Student: The target is a phage tail protein, with this sequence: MITKRGQFFINGKHSSEFNVFMRNRPVSSSAGRVIELRDREGSDSIIIDKAYYKNVERKIDCYYKAPSIGDVQEWEDRITAWLDMGSYSDFITYYDEQYIYQAIVTDPPEFKGTRKTGNIVPFEFGVSLRPFKENRLGRQPILLNSTPFKITNEQKYPSKPLIKLTGSGDASFFVNNEEFKLKGLDTELIIDSALEESYRKLGGAIEHQDQVTTFLDFPELKPGENIITWSSRIKSFELTPRWRRKV

The starting minibinder is: MAFDSPEEFFDELVKDNPDFLDDDDLDEDGENPEDVAEIRQFFDENDPEDMAFFQEVLRLYRERLRQQ

Predicted structure:
Amino acid sequence: MITKRGQFFINGKHSSEFNVFMRNRPVSSSAGRVIELRDREGSDSIIIDKAYYKNVERKIDCYYKAPSIGDVQEWEDRITAWLDMGSYSDFITYYDEQYIYQAIVTDPPEFKGTRKTGNIVPFEFGVSLRPFKENRLGRQPILLNSTPFKITNEQKYPSKPLIKLTGSGDASFFVNNEEFKLKGLDTELIIDSALEESYRKLGGAIEHQDQVTTFLDFPELKPGENIITWSSRIKSFELTPRWRRKV
Amino acid sequence: MAFDSPEEFFDELVKDNPDFLDDDDLDEDGENPEDVAEIRQFFDENDPEDMAFFQEVLRLYRERLRQQ
Repeated sequence: MITKRGQFFINGKHSSEFNVFMRNRPVSSSAGRVIELRDREGSDSIIIDKAYYKNVERKIDCYYKAPSIGDVQEWEDRITAWLDMGSYSDFITYYDEQYIYQAIVTDPPEFKGTRKTGNIVPFEFGVSLRPFKENRLGRQPILLNSTPFKITNEQKYPSKPLIKLTGSGDASFFVNNEEFKLKGLDTELIIDSALEESYRKLGGAIEHQDQVTTFLDFPELKPGENIITWSSRIKSFELTPRWRRKV
Repeated sequence: MAFDSPEEFFDELVKDNPDFLDDDDLDEDGENPEDVAEIRQFFDENDPEDMAFFQEVLRLYRERLRQQ
């Protein structure tokens, strides 16, 4: 939990575990849409919209406080290991604590020399952020208690929800006017629209279920009101909305 | 902020850094500009509370130098 200015969470650990603090809010830019401009003979350039956004690069200025000067090298080794990650992780900051970023460290920590501040040492590291950040409220699963069910996306961008269903047989559900057919639902099905995958976890093991969900497009929750309905073979419908905002 | 008060920050600096109060190369304000620059890098220059904290740390630094 972020309780003080300068605190953050990354790679599964809170910065207070290392007495690390951000010095300031980083210089920020918004995620850019991927667009190609192509020249054409005898006319103006045209726009080719690739329909996705680029990652955002961000420099994080920090300092740490070691217990003593004698602990500095070991402390820097610990911070280096903490910030060495091979995949995206949740990144939560003091200045934007309502939102969860997806970050990977692309520039490892660079510890600055000190003249006299000995065990209080500034450093910086760089991250690449995925172009959308998730509203924390959108991570809460909702058991839909009636069909039709109405839910409002108050953000400006469609979200890619996680849906957990139980039931059996051939079934369907609608999000707004779009039908999502299920061929041979068996006990449990998890549909992850962000990964465009479906699976089930019977007994804790992940079993892919692509044969059940032959969707061309996975369900999304558009900005504004969304209406969800489902057929009687679906016995429970759990929705994790994953409300999101562009970085 | 790692510290609850300017006094705590300054005491930590002096405790573990025996050379911090050396008065070589002091400017006309009684400060070493390189030490001031090092201290400043822990504070957000755009945050009035941080700058007030920083100024109090500098006041403690100057006061301790005068007592030597």

All structures and binding effects here are computed predictions, not measurements.

What happens on changing the binder's phenylalanine 43 to glutamine?

Tutor: Phe43, in a loop, hydrogen-bonds through its backbone to target Arg23. Predicted affinity stays about the same, so the change is dropped. Glutamine keeps that bond, which probably depends little on the side chain.

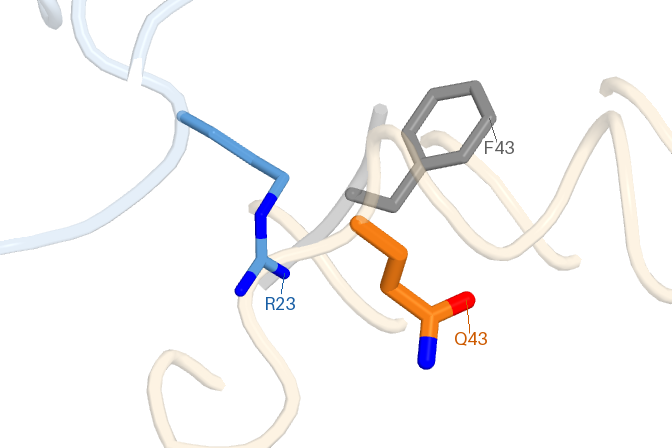
Phenylalanine 43 to glutamine beside target Arg23, with the old side chain gray, the new one orange and target residues blue. Each close-up shows one of several predicted models, with close polar atoms joined by dashes; the text follows the consensus of the predictions, so the two can differ.

Student: What about alanine 2 to arginine?

Tutor: This loop alanine rests against target Phe21 and Tyr63, its backbone bonding to the latter. Predicted affinity holds level, and alanine stays. Arginine touches both rings but brings positive charge near target Arg5, while some neighboring contacts vanish, perhaps offsetting any benefit.

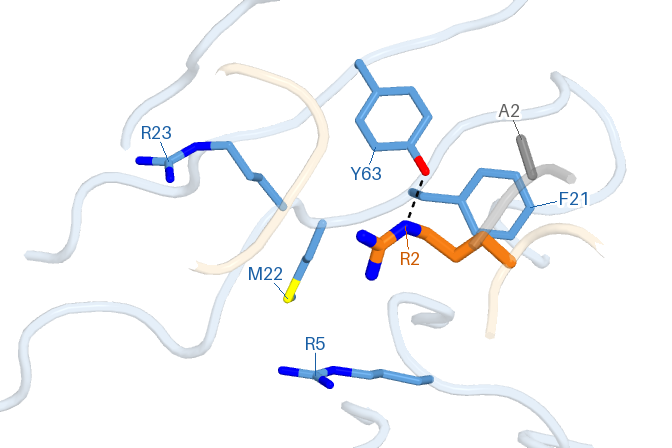
Alanine 2 to arginine, with target Arg5, Phe21 and Tyr63.

Student: And aspartate 35 to lysine?

Tutor: Asp35, in helix 2, forms salt bridges with target Arg115 and Lys116. Predicted affinity decreases. This candidate has no reliable modelled placement, but the charge reversal plausibly turns attraction into repulsion.

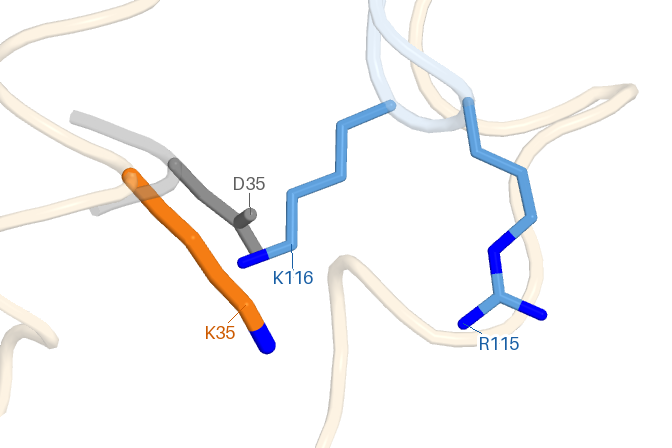
Aspartate 35 to lysine, with target Arg115 and Lys116.

Student: Suppose we change glutamate 34 to glutamine and aspartate 44 to glutamate?

Tutor: Glu34, in helix 2, pairs with target Arg115; the loop's Asp44 pairs with target Arg5 and touches Asn24. Predicted affinity decreases sharply, and the bound arrangement is uncertain. Removing one charge or lengthening the other acid could be responsible.

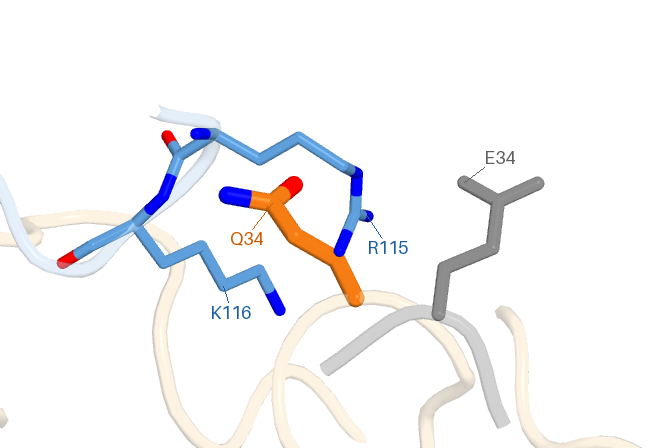
Glutamate 34 to glutamine, overlaid on the earlier design's pose, with target Arg115 and Lys116.

Student: How does aspartate 16 to asparagine fare?

Tutor: Asp16, in helix 1, touches target Ile69 and hydrogen-bonds to Asn119. Predicted affinity increases, making this the best design so far. Asparagine simply rests against target Asn119. The contacts alone don't explain the gain, though this spot may prefer an uncharged residue.

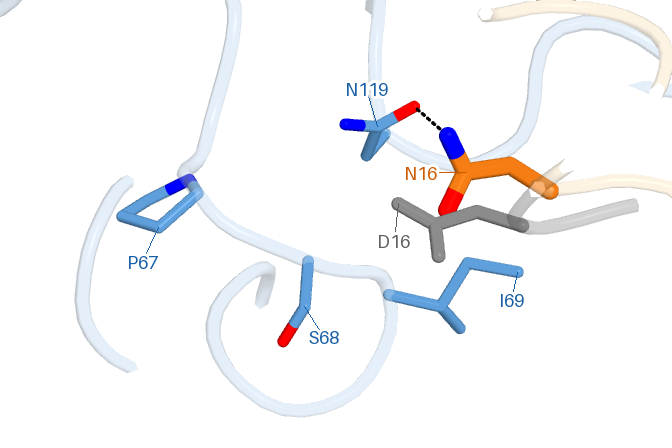
Aspartate 16 to asparagine, with target Ile69 and Asn119.

Student: From there, what about glutamate 12 to aspartate with aspartate 50 to glutamate?

Tutor: Glu12, in helix 1, touches target Lys65 and hydrogen-bonds to Asn119; Asp50, in helix 3, pairs with target Arg5. The pair increases predicted affinity, and both changes are kept. The shorter Asp12 retains its hydrogen bond and gains a salt bridge to target Lys65, while the longer Glu50 adds packing to its salt bridge. Either acid may now have a more suitable reach.

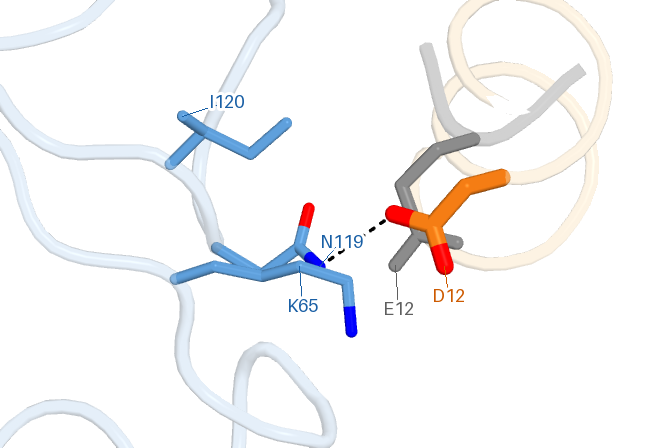
Glutamate 12 to aspartate, with target Lys65, Asn119 and Ile120.

Student: What does asparagine 17 to glutamate do?

Tutor: This loop asparagine lies against target Lys116 and Thr117, hydrogen-bonding to Asn119 and the Gly118 backbone. There is a large decrease in predicted affinity. Glutamate keeps only the Lys116 contact. Unlike an amide, its carboxylate cannot donate hydrogen bonds, which likely matters here.

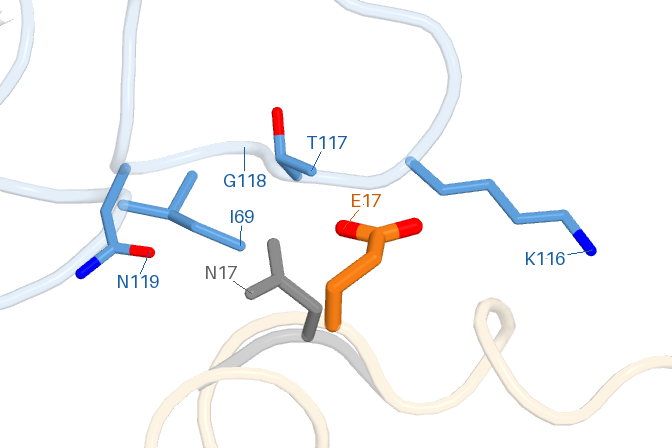
Asparagine 17 to glutamate, with target Lys116 through Asn119.

Student: And aspartate 19 to glutamate plus glutamate 45 to serine?

Tutor: Both sit in loops, just grazing target Lys116 and Arg23 respectively. Predicted affinity decreases. Glu19 gains packing and a hydrogen bond with target Lys116, but Ser45 has no lasting partner, and binder Leu13 and Asp22 lose contacts. Those losses may outweigh the gains, though neither change can be singled out.

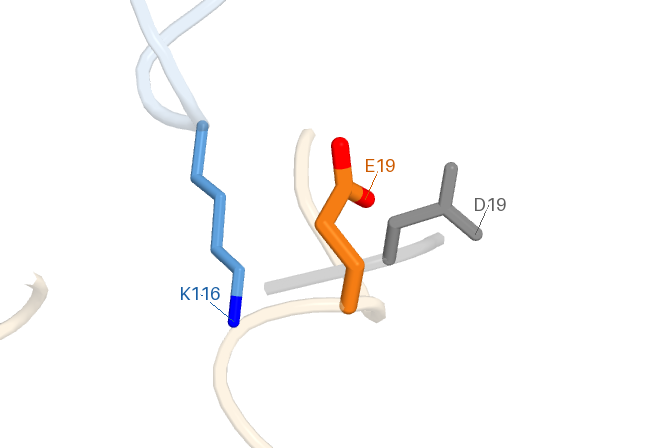
Aspartate 19 to glutamate, with target Lys116.

Student: How about aspartate 4 to asparagine?

Tutor: This loop residue only brushes target Lys4. Predicted affinity is essentially unchanged, so aspartate remains. Asparagine's contact is just as faint, suggesting that this charge contributes little.

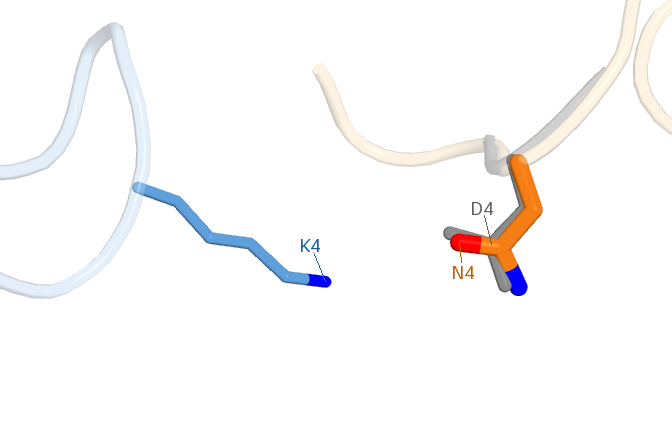
Aspartate 4 to asparagine, with target Lys4.

Student: What if a candidate combines aspartate 44 to tyrosine and glutamate 50 to arginine?

Tutor: Both acids form salt bridges with target Arg5. Predicted affinity decreases steeply. No dependable complex emerges, but removing both partners and adding positive charge probably leaves that arginine a poor resting place.

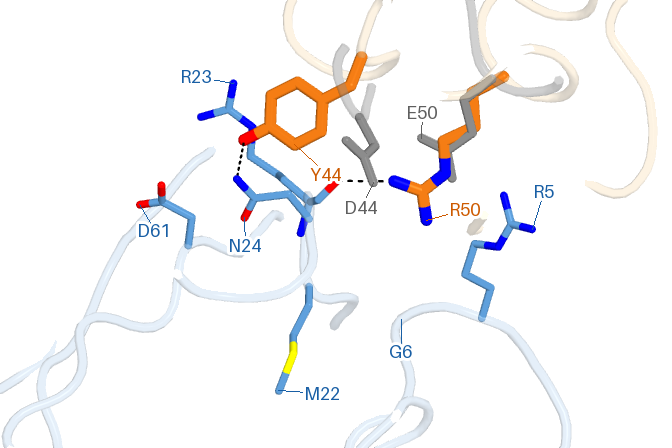
Aspartate 44 to tyrosine and glutamate 50 to arginine, with target Arg5, Arg23 and Asn24.

Student: And asparagine 17 to alanine with aspartate 44 to asparagine?

Tutor: Binder Asn17 bonds to target Gly118 and Asn119, and binder Asp44 pairs with target Arg5. Together the changes greatly decrease predicted affinity, leaving the new contacts uncertain. Losing the side-chain hydrogen bonds, the charge, or both could explain it.

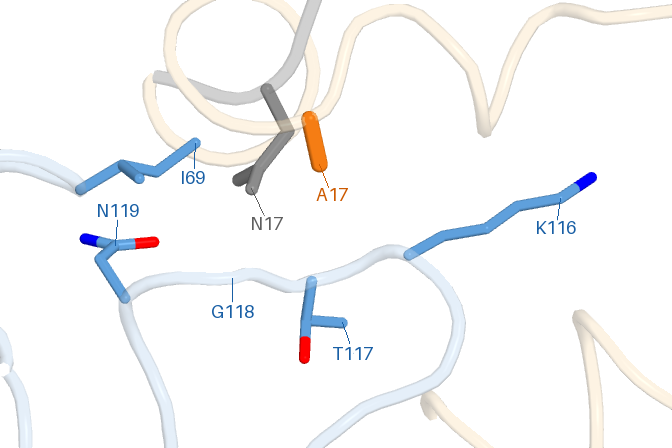
Asparagine 17 to alanine, with target Lys116 through Asn119.

Student: What comes of glutamate 38 to aspartate plus glutamine 41 to glutamate?

Tutor: Both are in helix 2. Glu38 lies along target Thr114 through Thr117, bonding to that loop's backbone and the Thr117 side chain; Gln41 touches target Pro122. Predicted affinity decreases markedly, with no trustworthy placement. Aspartate may be too short to reach the backbone, although the added charge at 41 could also hurt.

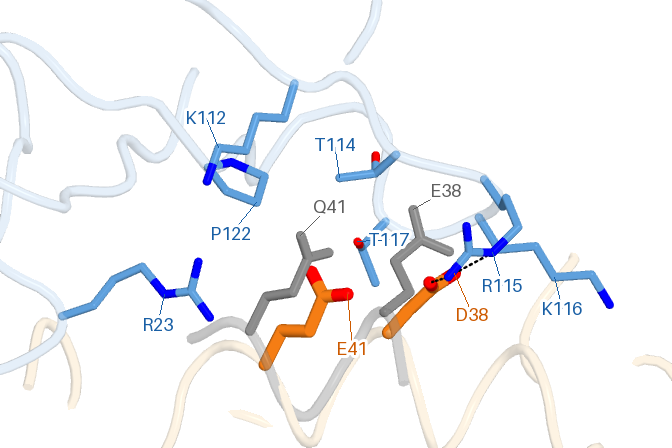
Glutamate 38 to aspartate and glutamine 41 to glutamate, with target Thr114 through Thr117 and Pro122.

Student: What about alanine 2 to proline?

Tutor: In the best design so far, Ala2 touches target Phe21 and Lys65, its backbone bonding to Tyr63. Predicted affinity increases, and proline is carried forward. It packs against all three, while the backbone of binder Met1 switches its bond from target Arg5 to Tyr63. A compact, rigid ring probably suits this aromatic patch.

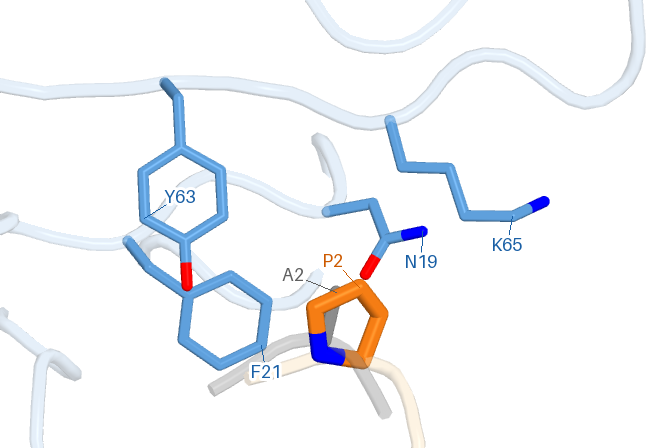
Alanine 2 to proline, with target Phe21, Tyr63 and Lys65.

Student: And glutamine 55 to arginine?

Tutor: Gln55, in helix 3, has no persistent contact with the target. Predicted affinity hardly moves, and glutamine stays. Arginine finds no partner either, presumably being too far away.

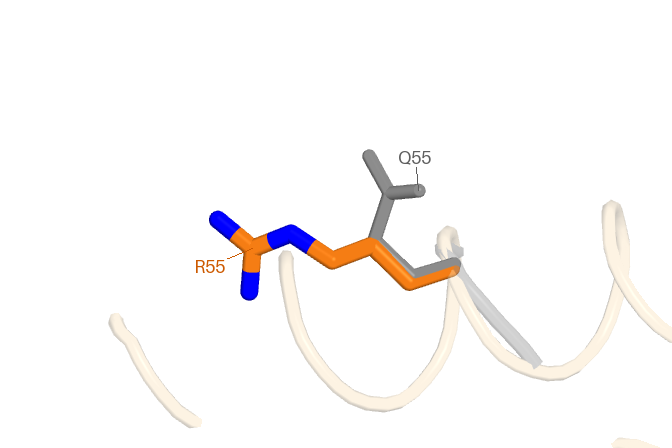
Glutamine 55 to arginine, with no target residue near enough to draw.

Student: How does leucine 13 to methionine fare?

Tutor: Leu13, in helix 1, nestles against target Thr117 and Ile120. This change decreases predicted affinity. Methionine keeps both contacts, but binder Phe9 loses target Ile120, and binder Asp12 and Asn16 lose their interactions with target Asn119. The longer, unbranched chain may unsettle its neighbors.

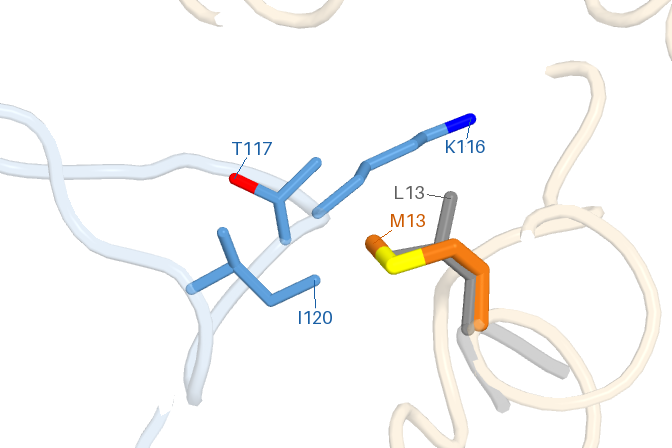
Leucine 13 to methionine, with target Thr117 and Ile120.

Student: What happens with phenylalanine 42 to tyrosine?

Tutor: Phe42, in helix 2, sits among target Tyr63, Thr117, Ile120 and Pro122. Predicted affinity decreases. Tyrosine keeps that packing and adds hydrogen bonds to Thr117 and the Ile120 backbone, but binder Glu38 loses its bond to the target's Thr117 backbone. The new bonds may not repay that loss and the cost of burying a hydroxyl.

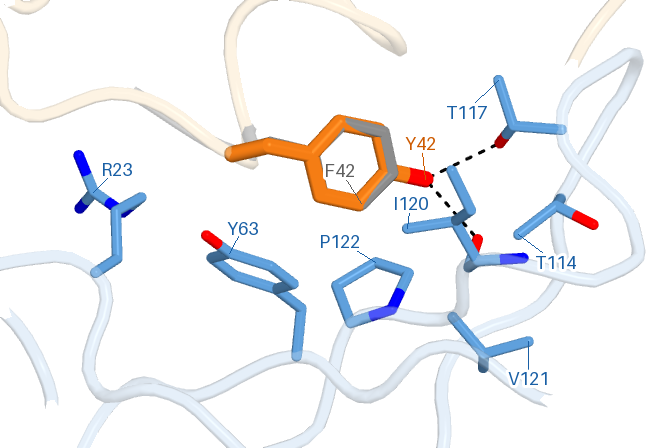
Phenylalanine 42 to tyrosine, with target Tyr63, Thr117, Ile120 and Pro122.

Student: And asparagine 16 to glutamate?

Tutor: Asn16 leans from helix 1 onto target Asn119. A large decrease in predicted affinity follows. Glutamate touches target Ser68 and Asn119, while binder Met1 loses its bond to target Tyr63. Since asparagine outperforms both acids here, negative charge seems unwelcome, and extra length may add to the penalty.

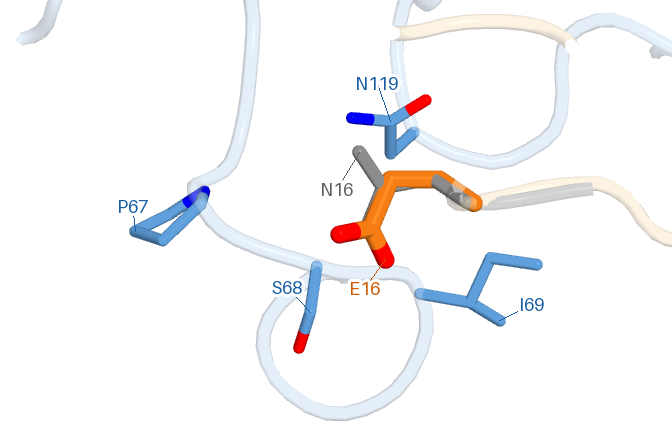
Asparagine 16 to glutamate, with target Ser68, Ile69 and Asn119.

Student: What about phenylalanine 3 to tyrosine with asparagine 17 to glutamate?

Tutor: Phe3, in a loop, touches target Lys65 and Ile120, while Asn17 engages target Lys116 through Asn119. Predicted affinity decreases strongly, and the complex cannot be modelled reliably. Glutamate at 17 is very costly alone and could account for this, so tyrosine's effect is unknown.

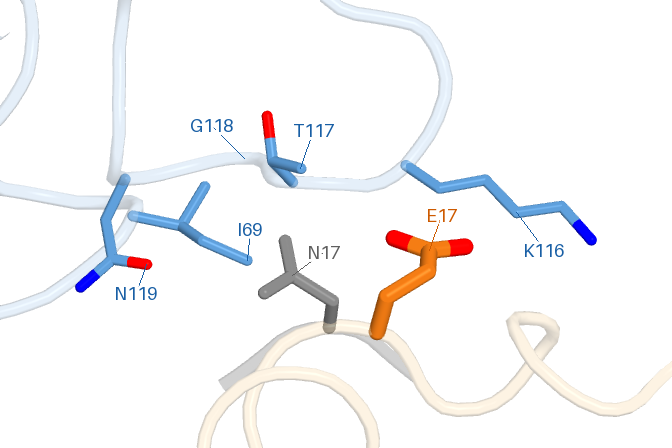
Asparagine 17 to glutamate, with target Ile69 and Lys116 through Asn119.

Student: Which design is best overall?

Tutor: The one combining alanine 2 to proline, glutamate 12 to aspartate, aspartate 16 to asparagine and aspartate 50 to glutamate. Its predicted affinity is far above the starting design's, and its interface is modelled with confidence. Its sequence is: MPFDSPEEFFDDLVKNNPDFLDDDDLDEDGENPEDVAEIRQFFDENDPEEMAFFQEVLRLYRERLRQQ

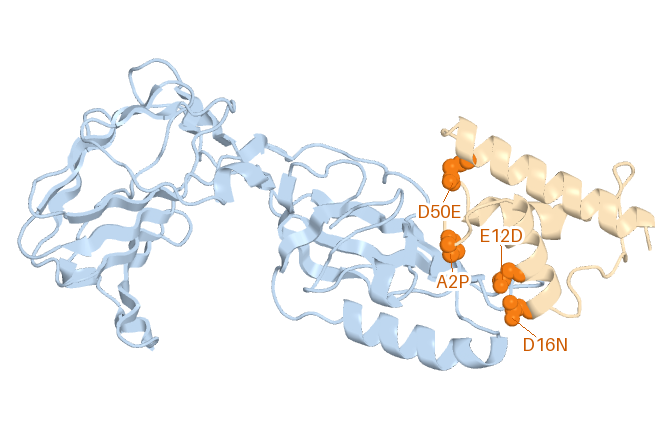
The final complex, with the target pale blue, the binder pale orange and side chains differing from the start as orange spheres.

Student: So what does this target want from a binder?

Tutor: The predictions favor acids facing its basic residues: binder Glu34 and Asp35 at target Arg115 and Lys116, binder Asp12 at target Lys65, and binder Asp44, Asp47 and Glu50 around target Arg5. Along the target loop from Thr114 to Asn119, they favor neutral amides at binder positions 16 and 17, and probably glutamate's reach at 38. Support for most of these acids comes from contacts or paired changes, so their individual importance is less certain.

For packing, they favor binder Pro2 against target Phe21 and Tyr63, and binder Leu13 and Phe42 around target Thr117 and Ile120. They argue against acids at 16, glutamate at 17, lysine at 35, methionine at 13, tyrosine at 42, and stripping away the acids around target Arg5. Even on this positively charged surface, the predictions reward negative charge only in particular places.